# Mutations in a nanobody designed against a cyclic nucleotide-binding domain protein

The target was a cyclic nucleotide-binding domain-containing protein from an Actinomycetes bacterium.

Target sequence: MSEPTTPFRAKGLFAGLTTDDVEGIVRVGEPVTFEPDHAIFESGDGGDAMYVITEGEARVEVGGRSHVLGPGDVFGEMALLAPGKRMATVRAVSAVAALRVPAEAFQTFLLQHPAVGISIMKQLVLRLREVEQRIEAWMA

Starting nanobody, numbered sequentially along the chain: QVQLQESGGGLVQAGGSLRLSCAASGNTSSIKMMGWYRQAPGKEREFVAGILGRITFYADSVKGRFTISRDNAKNTVYLQMNSLKPEDTAVYYCAAIVRGSNPTYWGQGTQVTVSS

This is the structural model for those sequences.
Amino acid sequence: MSEPTTPFRAKGLFAGLTTDDVEGIVRVGEPVTFEPDHAIFESGDGGDAMYVITEGEARVEVGGRSHVLGPGDVFGEMALLAPGKRMATVRAVSAVAALRVPAEAFQTFLLQHPAVGISIMKQLVLRLREVEQRIEAWMA
Amino acid sequence: QVQLQESGGGLVQAGGSLRLSCAASGNTSSIKMMGWYRQAPGKEREFVAGILGRITFYADSVKGRFTISRDNAKNTVYLQMNSLKPEDTAVYYCAAIVRGSNPTYWGQGTQVTVSS
């Protein structure tokens, strides 16, 4: 009996990675689970890992807005590159299975696989250009 | 300490279909991801498809033609291969990535031959 699946979608800083790059990141991550209604982390918490949802749904709450994440979605990714306090609360809606990728393990992976780091830097430049364009539009 | 057993390979006409199976045994609770690789004569082994929980991954060369699925009750992963082409001819290997720093576990391989 086959289970439903969702094709993986690289988002945010990971939108340019190949399937092989993603596989390498999966190798450094460890499976974790969360019960329904568990706060995976809260706004203001220290952040030292990102999560890739493999089963179930979670809700992200930022500044009074919220949205639901499901299998294939990534959250907490900013902590991978610039450790700091969480800007959002993420709470399991259902039972959640996820892959937890610690910032230290990911950083070690990048040192061993510098092409992945270059790909991420390219995505950061694209995001910065988008932000600059939005700021200039506001100021015009 | 994971054992993988492939089945379902064979000879098929171009445009045809095959379904590969891979049964996992041993310490199956340690498995993070299962998938399929293939190796054609004279080429390096290449990724074909993988499954991680509810998420699937595909090499560009097989998207739309191949579908990976899993039966958790049987610890079995399947690869449905449709619209087969001669360039799909290869030995197909099941692979398992497990927790920790363990190397990838491999099955023995099953031959798929697509005639023109």
């Amino acid at each position: 009996m086959s289970e439903p699946t969702t094709p993986f979608r690289a988002k945010g800083l990971f939108a340019g990675l190949t399937t092989d790059d993603v596989e390498g990141i999966v190798r450094v991550g460890e499976p974790v689970t969360f019960e329904p209604d568990h706060a995976i982390f809260e706004s203001g918490d220290g952040g030292d890992a990102m999560y890739v949802i493999t089963e179930g749904e979670a809700r992200v709450e930022v500044g009074g807005r919220s949205h639901v994440l499901g299998p294939g979605d990534v959250f907490g990714e900013m902590a991978l590159l610039a450790p700091g306090k969480r800007m959002a609360t993420v709470r399991a809606v259902s039972a959640v299975a996820a892959l937890r990728v610690p910032a230290e393990a990911f950083q070690t992976f990048l040192l061993q696989h510098p092409a992945v780091g270059i790909s991420i830097m390219k995505q950061l430049v694209l995001r910065l250009r988008e932000v600059e364009q939005r700021i200039e539009a506001w100021m015009a | 300490q994971v054992q993988l057993q492939e089945s379902g390979g064979g000879l098929v006409q171009a445009g045809g279909s095959l379904r590969l199976s891979c049964a996992a045994s041993g310490n199956t609770s340690s498995i993070k991801m299962m998938g399929w690789y293939r190796q054609a004569p004279g080429k390096e082994r290449e990724f074909v498809a993988g499954i991680l929980g509810r998420i699937t991954f595909y090499a560009d060369s097989v998207k739309g033609r191949f579908t990976i699925s899993r039966d958790n009750a049987k610890n079995t992963v399947y690869l449905q291969m449709n619209s087969l082409k001669p360039e799909d001819t290869a030995v197909y290997y099941c692979a398992a990535i497990v927790r920790g720093s363990n190397p990838t576990y491999w099955g023995q391989g099953t031959q798929v031959t697509v005639s023109s």

None of these binders was made or assayed, and all structures and effects on binding are computed predictions.

## 1. Position 52

The first variant changed L to I at position 52 in CDR2, where the leucine lay against target V26 and T54. Predicted binding was essentially unchanged, and the starting design remained the parent. The isoleucine kept target T54 and exchanged V26 for L99, apparently an even trade of nonpolar contacts.

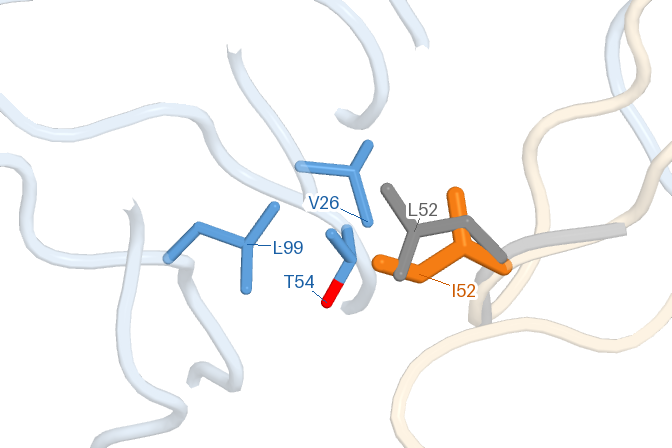
L to I at position 52 near target V26, T54 and L99, with the old side chain gray, the new one orange and target residues blue. In every panel, a dashed line is a polar contact in that particular model; a bond that most other predictions lack is treated as absent in the text.

## 2. Position 104

In CDR3, T to D at position 104 replaced a threonine that hydrogen-bonded to target R27. The variant was a much poorer predicted binder and was dropped. It could not be placed reliably on the target. Although aspartate can pair with arginine, the site may prefer a small, neutral hydroxyl partner.

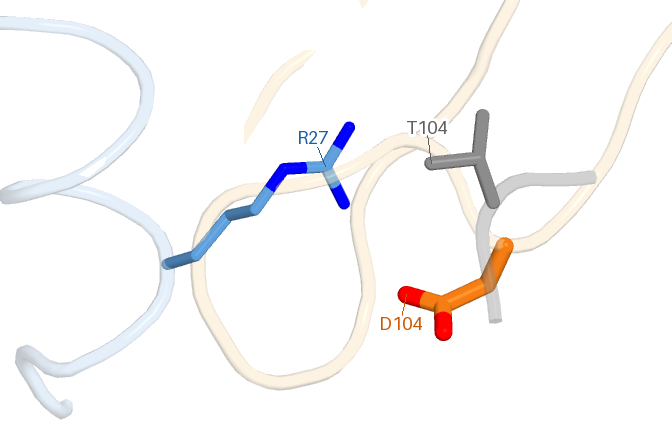
T to D at position 104, laid onto the parent's pose beside target R27.

## 3. Positions 32, 55 and 104

This variant combined K to F at position 32, I to L at position 55 and T to Y at position 104. In CDR1, K32 had hydrogen-bonded to the backbone of target V26, R27 and G29 and touched P31. Binder I55, in CDR2, had rested against target F8, T54, P71 and G72, while T104 bonded to target R27.

Predicted binding was greatly reduced, and the parent was kept. No dependable pose emerged. The new aromatic rings may have been hard to accommodate, but no mutation could be singled out.

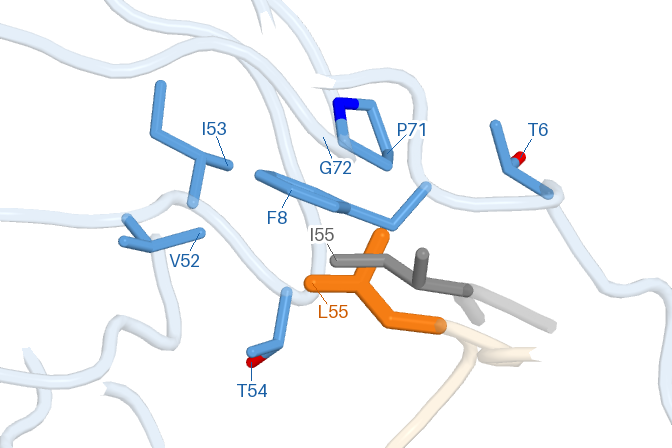
I to L at position 55, with target F8, T54, P71 and G72.

## 4. Positions 53, 54 and 55

CDR2 received G to V at position 53, R to G at position 54 and I to L at position 55. Binder G53 had only grazed target T54, and I55 lay among target F8, T54, P71 and G72. Binder R54 had formed salt bridges with target E3 and E55, touched P71 and made backbone-to-backbone hydrogen bonds with T6 and T54.

The combination was expected to hurt binding severely and was discarded. Its placement was uncertain; moving a glycine along the loop may have altered the backbone's preferred shape.

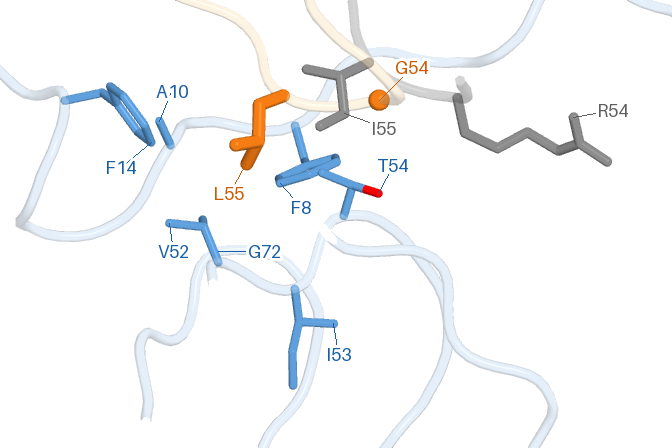
I to L at position 55 and R to G at position 54, with target F8, F14, T54 and G72.

## 5. Position 99

The CDR3 mutation R to W at position 99 replaced an arginine lying against target P31. A far weaker binder was predicted, so the parent stood. Tryptophan touched target P31 and L99, but binder K32 lost its own contact with P31. The rigid ring may have crowded a space shared with CDR1.

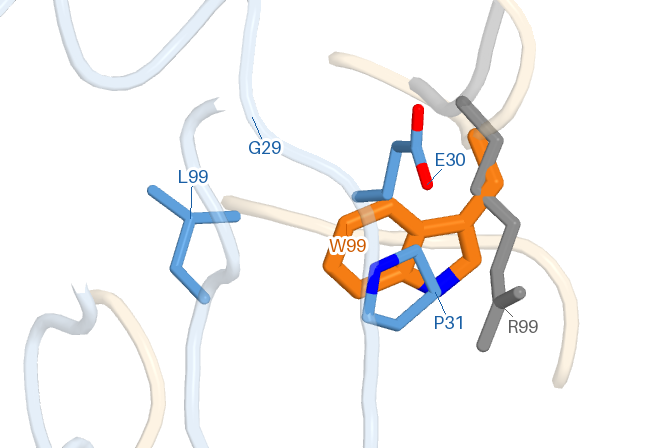
R to W at position 99, with target G29, E30, P31 and L99.

## 6. Positions 52, 57 and 104

Here L to Q at position 52 accompanied F to L at position 57 and T to E at position 104. Binder L52 had contacted target V26 and T54, F57 in CDR2 had covered target F8, T19 and V22, and T104 had bonded to target R27.

This was a much poorer predicted binder, without a credible pose, and it was set aside. Reduced nonpolar coverage and another acid at position 104 were both plausible causes.

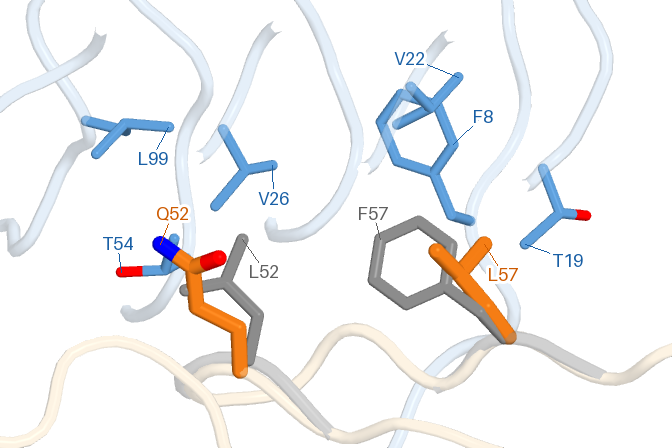
F to L at position 57 and L to Q at position 52, laid onto the parent's pose near target F8, V22, V26 and T54.

## 7. Position 52

L to V at position 52 shortened the side chain facing target V26 and T54. Predicted binding stayed about level, and the parent was retained. Valine touched target T54 and L99, as isoleucine had, while binder R54 lost contact with target P71. The position seemed tolerant of different branched aliphatic residues.

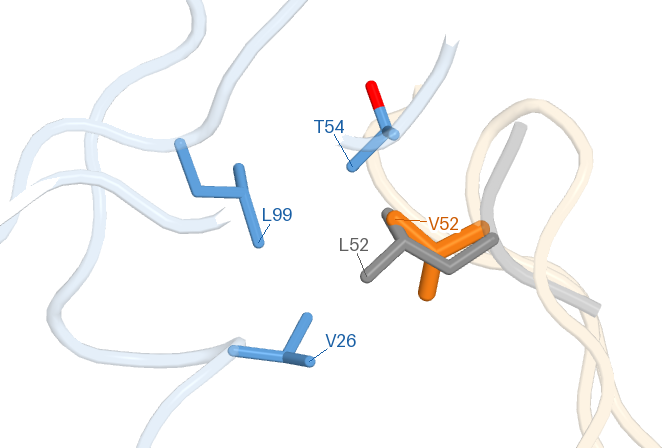
L to V at position 52, with target V26, T54 and L99.

## 8. Positions 52, 56 and 99

The mutations were L to Q at position 52, T to R at position 56 and R to Y at position 99. Binder L52 had touched target V26 and T54, and binder R99 had touched target P31. In CDR2, T56 had lain against target T5 and paired its backbone with those of T6 and F8.

Predicted binding fell sharply, and nothing was carried forward. With no trustworthy pose, the cause remained open, although glutamine probably suited the nonpolar surroundings of position 52 poorly.

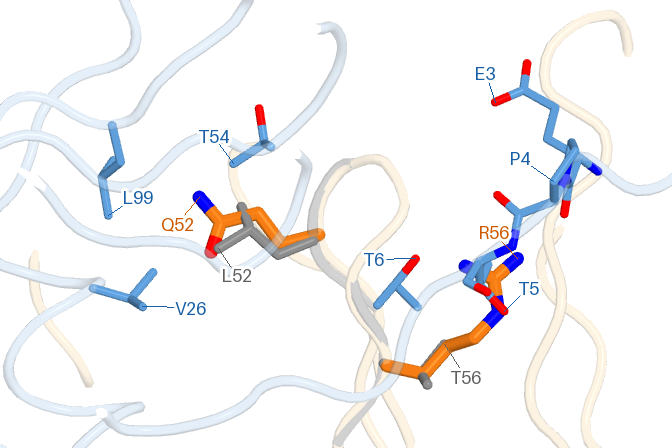
T to R at position 56 and L to Q at position 52, laid onto the parent's pose near target T5, T6, V26 and T54.

## 9. Positions 52, 54 and 55

This CDR2 variant carried L to I at position 52, R to A at position 54 and I to L at position 55. Binder L52 had touched target V26 and T54, R54 had made salt bridges with target E3 and E55, and I55 had contacted target F8, T54, P71 and G72.

It was a better predicted binder and became the parent. Binder I52 met target T54 and L99, and L55 preserved its predecessor's contacts. A54 gave up the salt bridges but still touched target E55 and P71 and kept the backbone bonds to T6 and T54. Backbone pairing and fit may thus have mattered more than charge, though the gain belonged to the set as a whole.

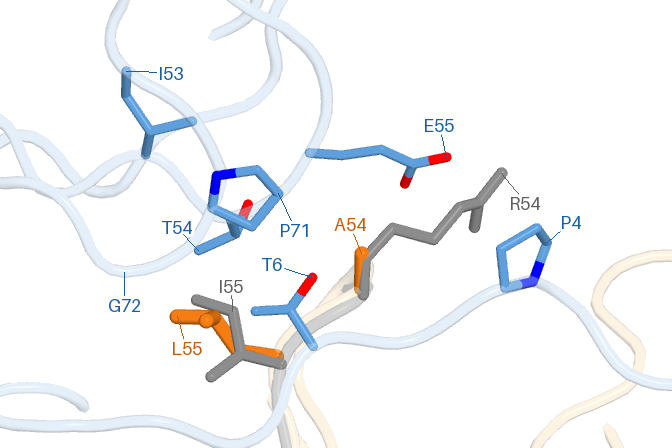
I to L at position 55 and R to A at position 54, with target T6, T54, E55, P71 and G72.

## 10. Positions 56, 97 and 104

T to L at position 56 was combined with I to Y at position 97 and T to Q at position 104. Binder T56 had touched target T5 and bonded to the backbone of T6 and F8. In CDR3, I97 had leaned on target E23 and R27, and T104 had bonded to R27.

The variant was expected to bind far more weakly and was rejected. Its position on the target was unresolved. Every replacement was larger, so crowding was a possible cause.

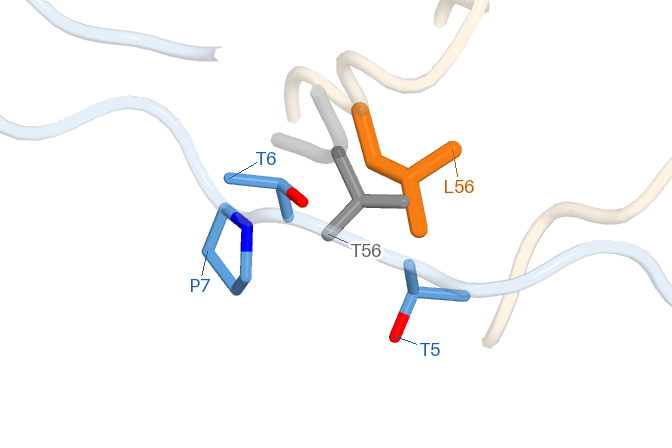
T to L at position 56, with target T5, T6 and P7.

## 11. Positions 32, 54 and 97

Next came K to L at position 32, A to R at position 54 and I to T at position 97. Binder K32 had touched target V26 and P31 and bonded to the backbone of V26, R27 and G29. Binder A54 had sat against target E55 and P71, and I97 against target E23 and R27.

Predicted binding was heavily reduced, leaving the parent in place. L32 touched target P31 and L99 without the lysine's hydrogen bonds. Binder R54 kept the backbone pairing but lost target P71, and T97 lost target E23. These scattered losses may have added up.

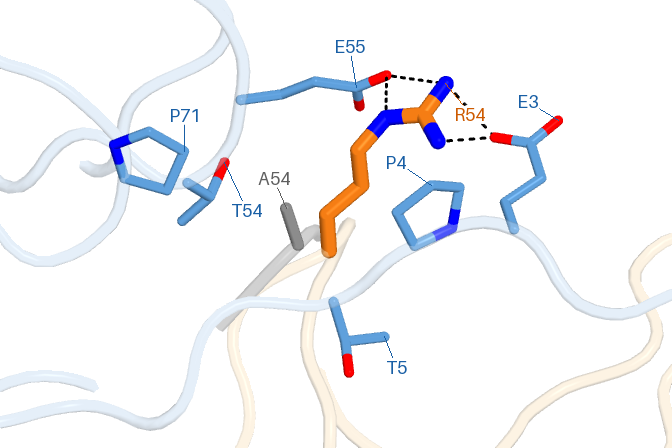
A to R at position 54, with target E3, T54, E55 and P71.

## 12. Position 100

G to T at position 100 added a side chain where CDR3 only brushed target E30. The mutation was expected to hurt and was not kept. Threonine made similarly slight contact, while binder L55 lost target P71 and I97 lost target E23. The loop may have needed glycine's conformational freedom to seat the nanobody.

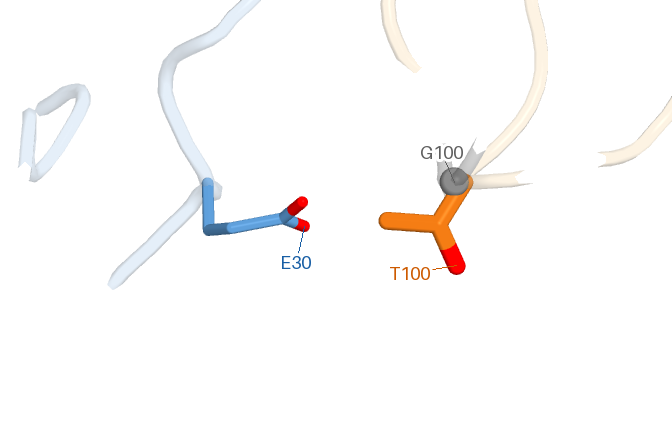
G to T at position 100, beside target E30.

## 13. Position 100

The same glycine, at the edge of target E30, underwent G to P at position 100. The result was a poorer predicted binder, and the parent was unchanged.

Proline made no lasting target contact. Binder F47 gained target E23 and F57 gained V26, but binder K32 lost its hydrogen bond to V26, M33 lost V26 and L55 lost P71. Restricting this backbone again seemed to disturb distant contacts.

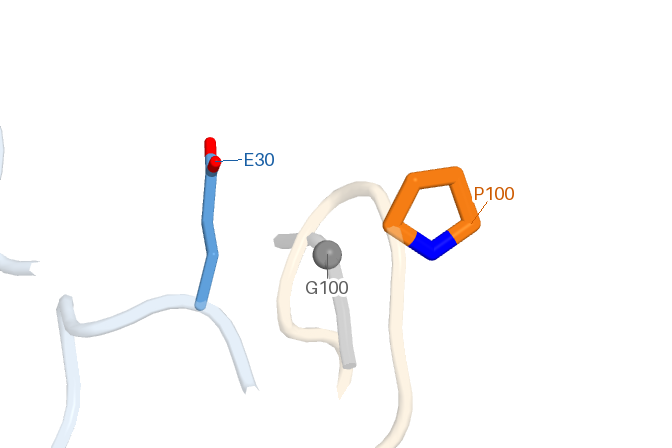
G to P at position 100, beside target E30.

## 14. Position 32

K to P at position 32 removed the lysine that bonded to the backbone of target V26, R27 and G29 and touched V26 and P31. Predicted binding was improved, and this variant became the parent.

Proline retained the contacts with target V26 and P31 without those hydrogen bonds. The pose shifted, bringing binder M33 against target V22 and E23 and binder R99 against target G29. The compact ring probably let CDR1 settle more closely along the target helix.

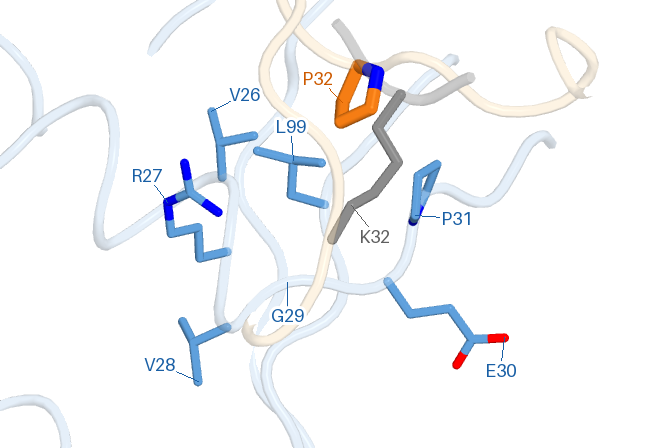
K to P at position 32, with target V26, R27, G29 and P31.

## 15. Position 57

F to Y at position 57 added a hydroxyl to a ring that now rested on target F14 and V22. The variant was expected to be a weaker binder, so phenylalanine stayed. Tyrosine kept target V22 but lost F14, suggesting that the polar group fitted badly in this hydrophobic patch.

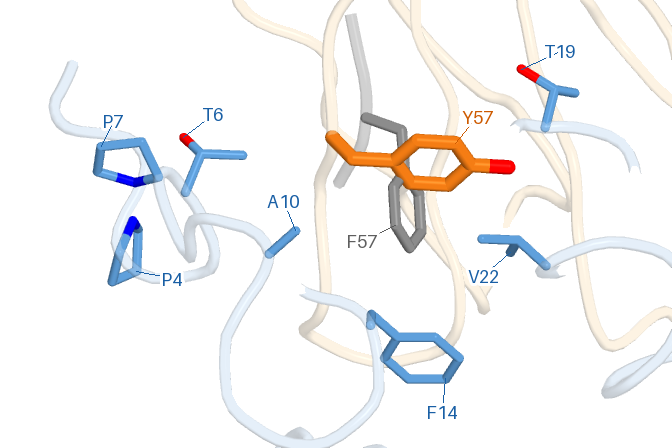
F to Y at position 57, with target F14, T19 and V22.

## 16. Position 58

In CDR2, Y to N at position 58 replaced a residue that only skimmed target E3, T5 and T6. Predicted binding was little different, and the parent was kept. Asparagine had no persistent contact with the target, so the tyrosine had probably contributed little.

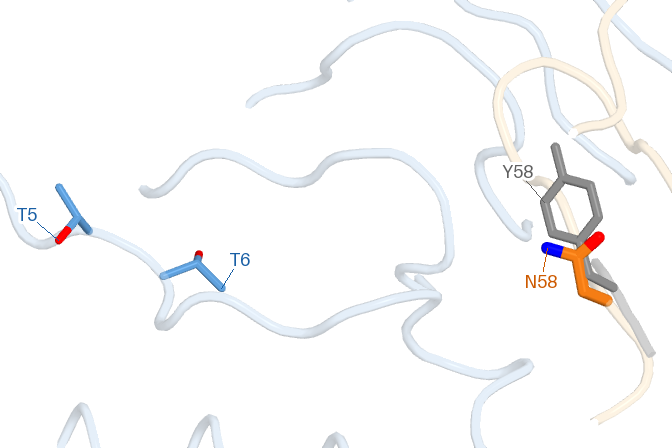
Y to N at position 58, near target T5 and T6.

## 17. Position 103

P to E at position 103 put an acid in CDR3 where proline had lightly touched target R27. Predicted binding was reduced, and the mutation was dropped. Binder E103 and S101 gained backbone hydrogen bonds with target R27, whereas binder N102 lost its own, and no salt bridge appeared. The contacts did not clearly explain the decline, but proline may have helped hold the loop's shape.

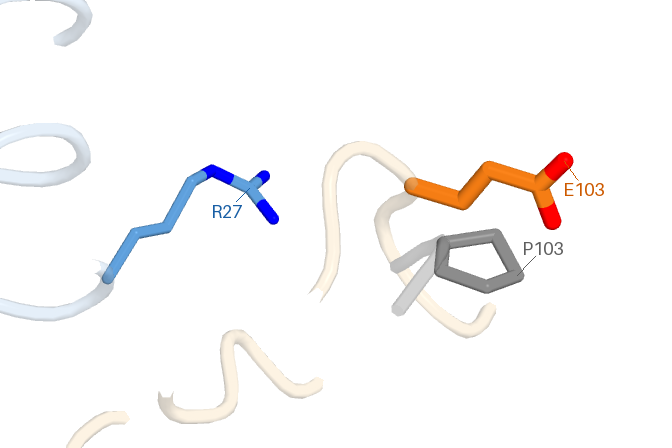
P to E at position 103, beside target R27.

## 18. Position 54

A to R at position 54 restored the starting residue where alanine touched target E55 and P71 and paired with the backbone of T54. This reversion was a poorer predicted binder and was not adopted. Arginine kept the backbone pairing and formed a salt bridge with target E55, but lost P71. The close fit of a small residue seemed to be worth more than the ion pair.

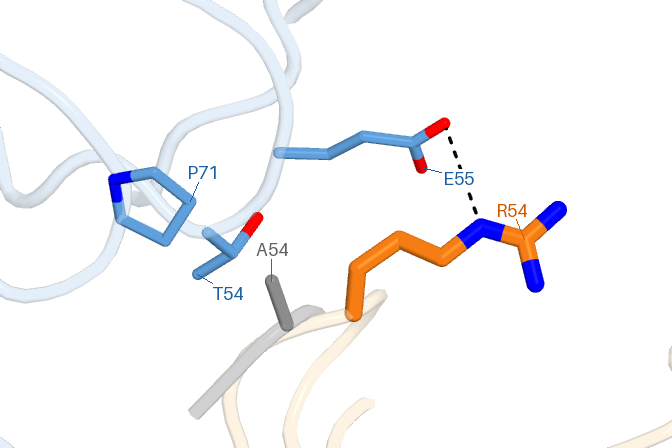
A to R at position 54, with target T54, E55 and P71.

## What the predictions favored

The best design was variant 14, which carried P32, I52, A54 and L55. It had a confidently modelled interface and was a far better predicted binder than the starting nanobody.

Its sequence was: QVQLQESGGGLVQAGGSLRLSCAASGNTSSIPMMGWYRQAPGKEREFVAGIIGALTFYADSVKGRFTISRDNAKNTVYLQMNSLKPEDTAVYYCAAIVRGSNPTYWGQGTQVTVSS

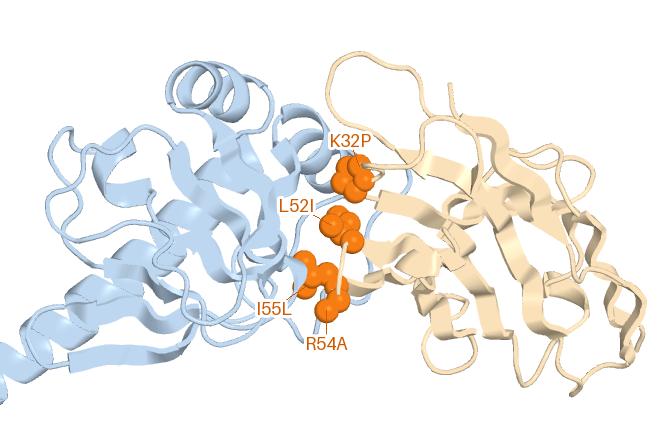
The final complex, with the target pale blue, the binder pale orange and side chains that differ from the start as orange spheres.

The predictions favored nonpolar coverage of the target helix bearing V22, E23, V26 and R27, supplied by binder P32, M33, I52 and I97. Proline was preferred to lysine at position 32, while leucine, isoleucine and valine served about equally at position 52. In the framework, binder Y37 hydrogen-bonded to target E23 and F47 contacted target T19.

In CDR2, the favored pattern was a small residue at position 54, paired with the backbone of target T54, and an aliphatic one at position 55 against target F14, P71 and G72. Phenylalanine at position 57 covered target F14 and V22. In CDR3, binder G100, N102 and T104 hydrogen-bonded to target R27, and binder R99 lay against target G29 and E30. Glycine at position 100, proline at 103 and threonine at 104 were best left in place.

The predictions argued against tryptophan at position 99, tyrosine at 57, and charges added simply to match the target, whether acids at 103 and 104 near target R27 or arginine at 54 near target E55. On this surface they favored compact side chains, nonpolar fit and backbone hydrogen bonds over additional salt bridges.